The binder covers a mostly helical surface of a TerB family tellurite resistance protein from Aquimarina, where hydrophobic side chains are bordered by charged and polar ones. Every structure and binding effect described here is computed, and nothing has been measured.

Target sequence: MDYTHKEKLSLLSEMIELAKSDNELKNSELAFISLVAASLGITKDEVVNLIDNPVKKVILNSEFERIVQLHRLILVMNIDEQTNLKEIIAIKNVGLRMGLPPQAIDEVFQEMMKHKDRIIPTNVLMQIFKKFHN

Starting binder: MSKKERKKKENKLEEYVKSLMKKSDDEQKKIVEAFREINKDFIDVLTKEELYRLLRQAIGFLDEIGYIQEEKKKKQ

Predicted starting complex, target first:
């Protein structure tokens, strides 16, 4: 679960690119991404640089870590109250490219809609993916 | 925004963060403190509604961090 520096930048770049998908990076989205960056030990200057200099995606080795990244992308998407179909499609495609089971990804979005503020508890997220590994 | 209006916003945010810390363990307290530092950079550019939405999603991130920490304990 220790990320390389390159992996940390890739994770943050992916979040930034999702947030930019509807034309403009909002300050609330940048604030959230900066919170995630701080938890990873990535500086403010490095985050600002990623806005205009996205890095190549690095797929994490662990399925656990890939699921956790999907969760972060969903958290970024839900900063706004309105569901954005374009962002849902983008996140589903990211999950598929990471090799996550398509049926589990669909179930995650169905579960998301059941929760107030569309925040899936992390244990529920993991239980969904566990069903498709056993 | 005037200096007085900014200080009022900061006080309300501080109260909200303190309420979140009532339920957090030591690692979550570190994340809440990091959130406070980020808020210093953004307090002047966020509306009240934007700040509320940010804090909602931050709760989700704190839950993720807590889950990861508990999983690390199980592997030890």
């Amino acid at each position: 679960m220790d990320y390389t520096h390159k992996e940390k930048l890739s994770l943050l770049s992916e979040m930034i690119e999702l947030a930019k998908s509807d034309n403009e990076l909002k300050n609330s989205e940048l604030a959230f991404i900066s919170l995630v960056a701080a938890s990873l030990g990535i500086t403010k200057d490095e985050v600002v640089n990623l806005i205009d200099n996205p890095v190549k995606k690095v797929i994490l080795n662990s399925e656990f870590e890939r699921i956790v990244q999907l969760h972060r992308l969903i958290l970024v998407m839900n900063i706004d109250e309105q569901t954005n179909l374009k962002e849902i499609i983008a996140i589903k495609n990211v999950g598929l490219r990471m090799g996550l089971p398509p049926q589990a990804i669909d179930e995650v979005f169905q579960e998301m809609m059941k929760h107030k503020d569309r925040i899936i508890p992390t244990n529920v997220l993991m239980q969904i993916f566990k069903k498709f590994h056993n | 925004m005037s200096k007085k209006e900014r200080k009022k916003k900061e006080n309300k945010l501080e109260e909200y963060v303190k309420s979140l810390m009532k339920k957090s363990d030591d690692e979550q307290k570190k994340i809440v403190e990091a959130f406070r530092e980020i808020n210093k950079d953004f307090i002047d550019v966020l509306t009240k509604e934007e700040l509320y939405r940010l804090l909602r999603q931050a709760i989700g991130f704190l839950d993720e961090i807590g889950y990861i920490q508990e999983e690390k304990k199980k592997k030890q």

The binder meets this surface mainly through its second and third helices. Each variant changes binder residues in the parent sequence, the best design up to that point, and is compared with it.

What follows from R56->E and G60->L in the third helix? R56 forms a salt bridge with the target's D117, while G60 grazes target H71, L75 and I119. The modelled interaction gets weaker. L60 rests against target L75 and I119, but the salt bridge is gone, as is binder Q57's hydrogen bond to the L75 backbone. Charge repulsion or crowding could be responsible.

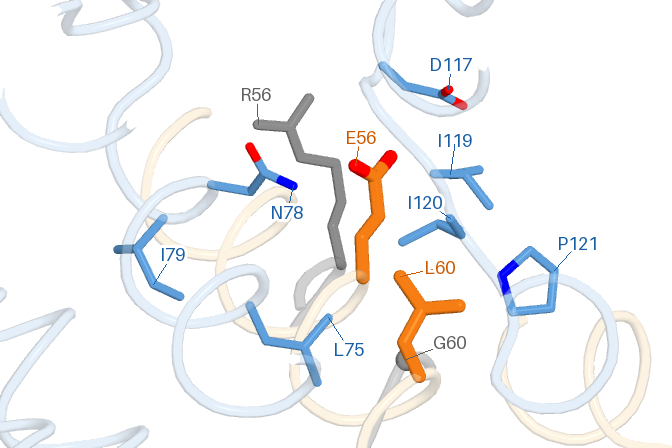
G60->L and R56->E near target L75, D117 and I119, with old side chains gray, new ones orange and target residues blue. Each close-up shows one of several predicted models, with close polar atoms joined by dashes; the text counts only contacts that most of the models share.

How does R56->K fare alongside E71->N? R56 pairs with target D117, and E71, farther along the helix, lies against target F64. This variant scores below the parent sequence. K56 preserves the salt bridge, but N71 hardly reaches F64, so lost cover over that ring is a plausible cause.

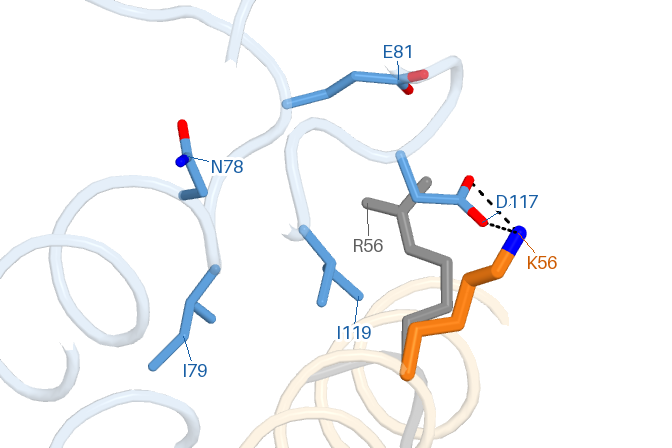
R56->K beside target D117 and I119.

What about Q57->F with F61->L, a helical turn apart? Q57 touches target F32, N78, I79 and I119 and hydrogen-bonds to the L75 backbone. F61 meets target F32, L35, V36 and S39. The variant is predicted to bind better and becomes the parent sequence. F57 gives up the hydrogen bond but adds packing with L75 and D117, L61 keeps L35 and V36, and binder R53 gains a salt bridge to D117. A ring probably suits the largely hydrophobic pocket around 57, though neither change is tested alone.

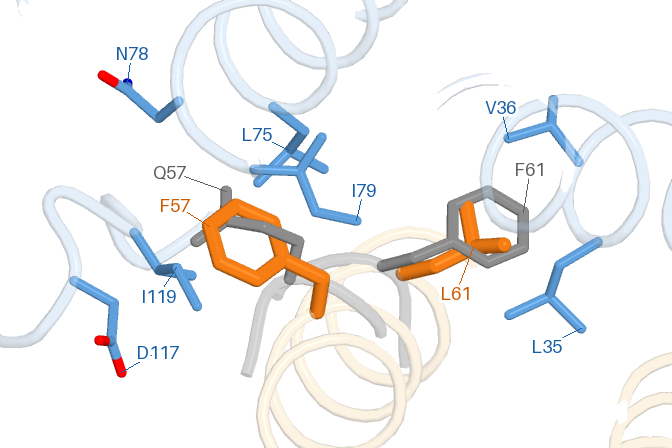
Q57->F and F61->L among target L35, V36, L75, I79 and I119.

Where do A34->K and Y67->F lead? A34, in the second helix, brushes target L35 and A38, and Y67 sits among target F64, T122, N123 and M126. Predicted binding is worse. K34 reaches A38 and F67 keeps the tyrosine's neighbors, so the contacts offer no clear explanation.

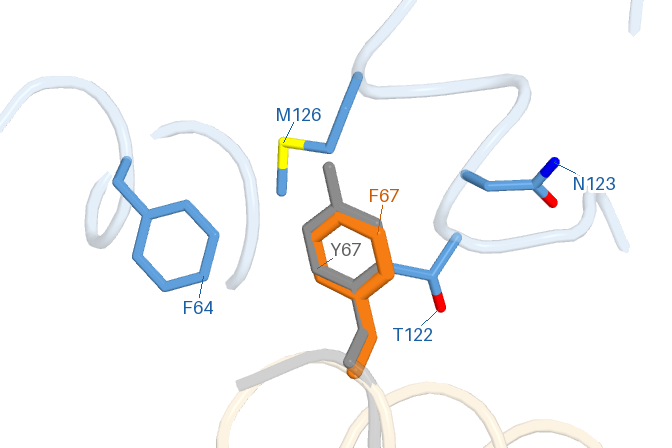
Y67->F beside target F64, T122, N123 and M126.

What happens with R53->Y and E71->W? R53 forms salt bridges with target E81 and D117 and hydrogen bonds to the N78 and I79 backbone, while E71 touches target F64. The variant scores far below the parent sequence, and no reliable complex emerges. Tyrosine cannot reproduce arginine's charge pairing, although the bulky tryptophan may also contribute.

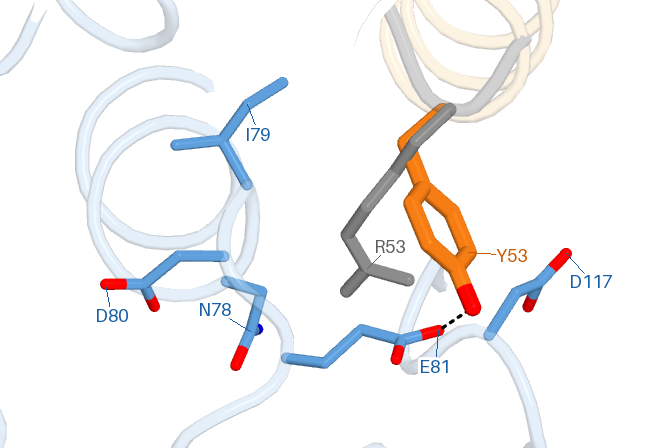
R53->Y near target N78, I79, E81 and D117.

How do D63->Y and E71->D compare? D63 hydrogen-bonds to both the side chain and backbone of target T122, and E71 leans on target F64. The modelled interaction gets much weaker, leaving the binder's placement uncertain. A large ring is unlikely to mimic aspartate's compact hydrogen bonding, and D71 may be too short to cover F64.

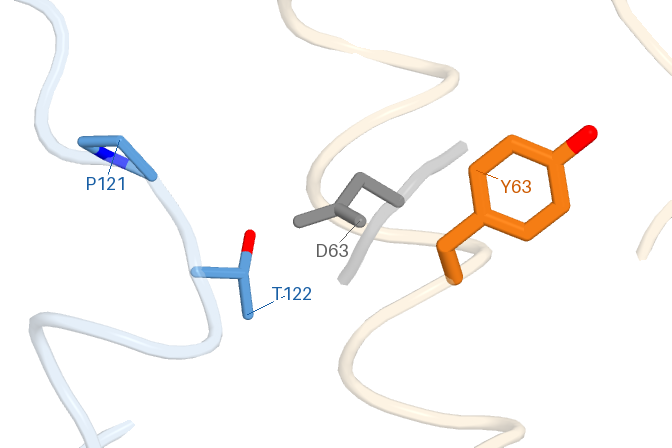
D63->Y next to target P121 and T122.

What comes of E37->Q and G60->Q? E37, in the second helix, only skims target K44, as G60 does target H71 and I119. This variant is predicted to bind worse. Q37 remains peripheral. Q60 packs against H71 and I119 and hydrogen-bonds to target T122 and the I120 backbone, yet binder R53 loses its salt bridge to D117. As with leucine, a larger residue at 60 may gain contacts while disturbing its neighbors.

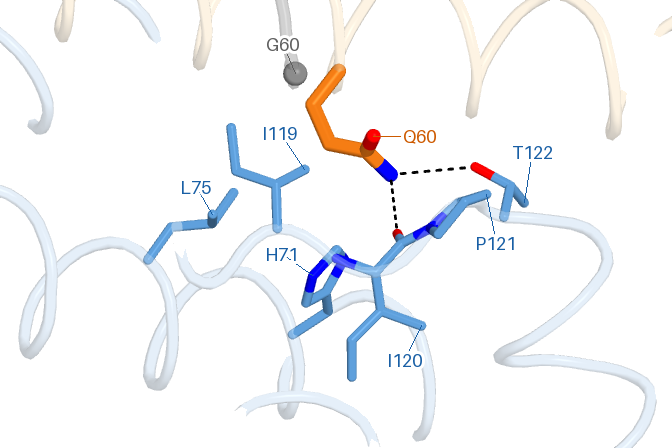
G60->Q among target H71, I119, I120 and T122.

What is the effect of A34->Q with Y67->K? A34 lies at the fringe of target L35 and A38, whereas Y67 is well engaged with target F64, T122, N123 and M126. The variant falls far below the parent sequence, with no dependable binding arrangement predicted. Replacing a ring with a flexible, charged chain beside F64 and M126 seems the likelier problem.

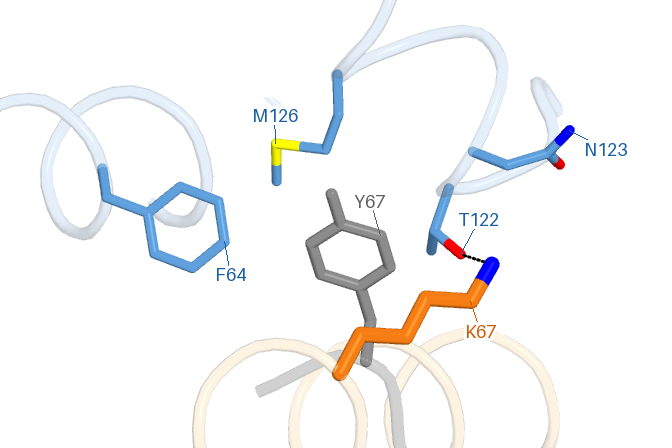
Y67->K near target F64, T122, N123 and M126.

How does the binder respond to A34->K, D41->E, F57->I and Y67->E? A34 is just within reach of target L35 and A38, and D41 pairs with target K44. F57 occupies the pocket lined by target F32, L75, I79 and I119, and Y67 adjoins target F64 and M126. Predicted binding is much worse, and the complex cannot be modelled with confidence. Isoleucine may underfill the pocket, and glutamate puts a charge against hydrophobic surface.

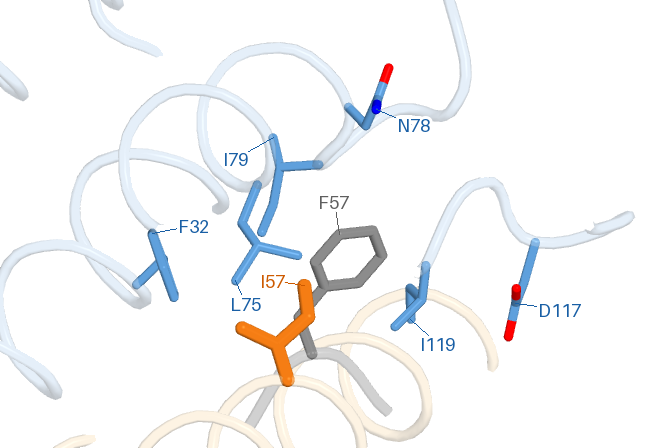
F57->I among target F32, L75, I79 and I119.

What do I38->V, R56->N, A58->G and E71->Y do together? I38 contacts target A31, S34 and L35, and A58 grazes L35. R56 pairs with target D117 but lies near the positive K116, while E71 touches target F64. The modelled interaction gets much stronger, and all these changes enter the parent sequence. V38 retains S34 and L35, N56 hydrogen-bonds to D117, and Y71 lies against F64. G58 still hardly meets L35, but binder L54 now reaches it, and binder L61 reaches target F32. Smaller side chains may let the helices settle closer while tyrosine covers F64 better, but the credit cannot be divided.

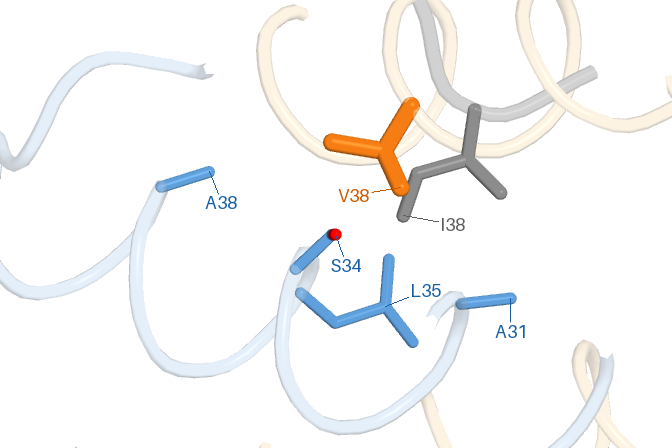
I38->V beside target A31, S34 and L35.

What results from V38->Q, F42->R, L46->F and L54->W? V38, F42 and L54 together cover target L30, A31, F32, S34 and L35, while L46, in the connecting loop, meets target N27 and S28. The variant is predicted to bind far worse and has no trustworthy docked structure. Polar groups and larger rings probably disrupt this close hydrophobic fit.

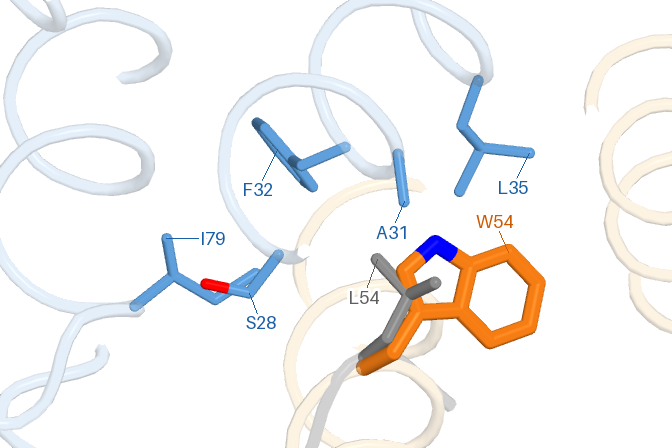
L54->W near target A31, F32, L35 and I79.

How does N56->R combine with Y67->F? N56 hydrogen-bonds to target D117, and Y67 contacts target F64, T122, N123 and M126. The pair scores far below the parent sequence. R56 regains the salt bridge along with its proximity to K116, and F67 trades N123 for target V68. Binder L54 loses target L35, and binder L61 loses target F32. Both variants carrying F67 score lower, hinting that the tyrosine hydroxyl matters.

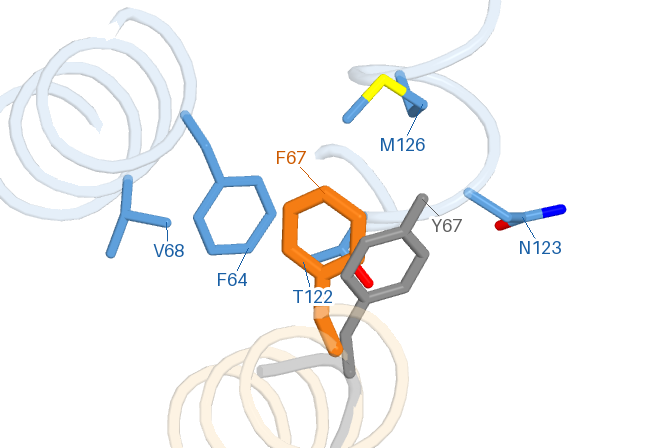
Y67->F among target F64, V68, T122 and M126.

What about F35->H, L46->E, G58->Y and E64->N? Binder F35 rests on target L35, G58 skims it, and L46 meets target N27 and S28. Binder E64 touches target V68, hydrogen-bonds to H71 and pairs with R72. The modelled interaction gets far weaker, with no convincing placement. Neutral, shorter asparagine cannot keep the salt bridge, and tyrosine at 58 may crowd L35, but any of the changes could contribute.

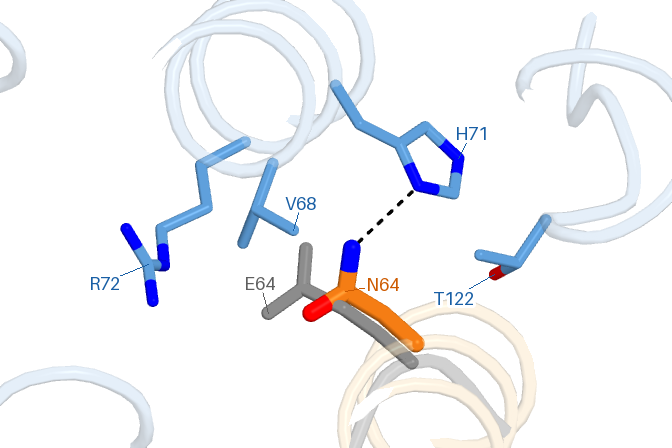
E64->N beside target V68, H71 and R72.

Where do N11->K, S19->I, D41->E and N56->R leave the design? N11 and S19, in the first helix, have no lasting target contact. D41 now only brushes target K44, and N56 hydrogen-bonds to target D117. Predicted binding is essentially unchanged, so the parent sequence stays. K11 and I19 remain out of contact, E41 lies against K44, and R56 pairs with D117. Arginine seems tolerable at 56, which points to F67 in the earlier drop, unless the other changes compensate here.

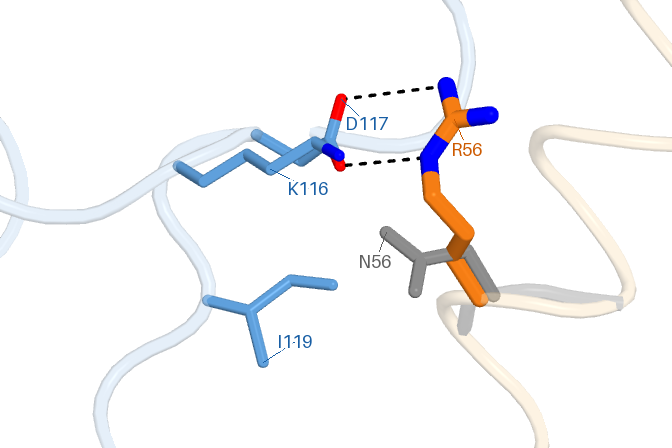
N56->R near target K116, D117 and I119.

What follows from L54->I and K72->N? L54 nestles against target A31, F32 and L35. K72 hydrogen-bonds to the backbone of target M1 and forms a salt bridge with D2. The variant is predicted to bind much worse. I54 keeps A31 and picks up I79 but loses F32 and L35, while N72 no longer holds the target. Both isoleucine's branching near the backbone and the loss of lysine's reach and charge could matter.

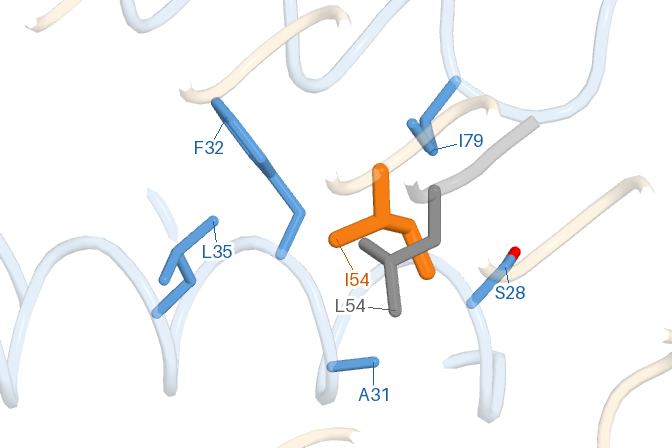
L54->I among target A31, F32, L35 and I79.

How do R53->V, F57->W, E64->W and Y71->W fare? R53 pairs with target E81 and D117, F57 fills the pocket by target L75, binder E64 pairs with target R72, and Y71 covers target F64. This variant scores far below the parent sequence and yields no credible complex. The changes remove charge pairing at both 53 and 64, and the tryptophans may be too large for their sites.

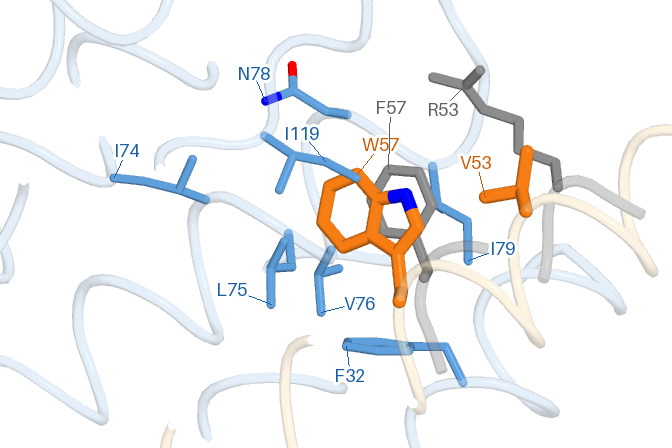
F57->W and R53->V near target F32, L75, N78 and I79.

The best design overall carries I38->V, R56->N, Q57->F, A58->G, F61->L and E71->Y. It is predicted to bind far better than the starting binder, with a confidently modelled interface.

Final binder: MSKKERKKKENKLEEYVKSLMKKSDDEQKKIVEAFREVNKDFIDVLTKEELYRLLNFGIGLLDEIGYIQEYKKKKQ

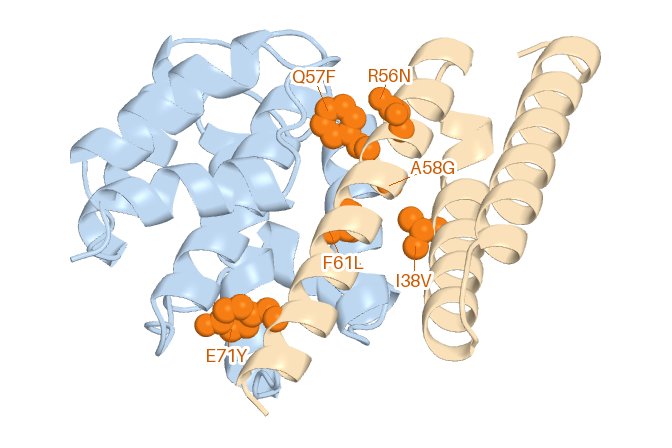
The whole final complex, with the target pale blue, the binder pale orange and side chains that differ from the start as orange spheres.

For this target, the predictions favor a closely fitted hydrophobic center: binder F35, V38, F42, L54 and L61 along the target helix bearing A31, F32 and L35, with F57 in the pocket by L75, I79 and I119. They favor tyrosines at binder positions 67 and 71 against target F64. Around this center, they favor matched polar partners: binder R53 for target E81 and D117, binder D63 for target T122, binder E64 for target H71 and R72, and binder K72 for target D2. Binder position 56 appears to accept asparagine or arginine opposite D117.

Since changes always come in groups, each preference is an inference. The predictions argue against enlarging binder G58 or G60, placing tryptophan at 54, 57, 64 or 71, replacing Y67, or removing the charges at 53, 63, 64 and 72. They favor side chains that fit without displacing their neighbors, since added contacts alone do not ensure stronger modelled binding.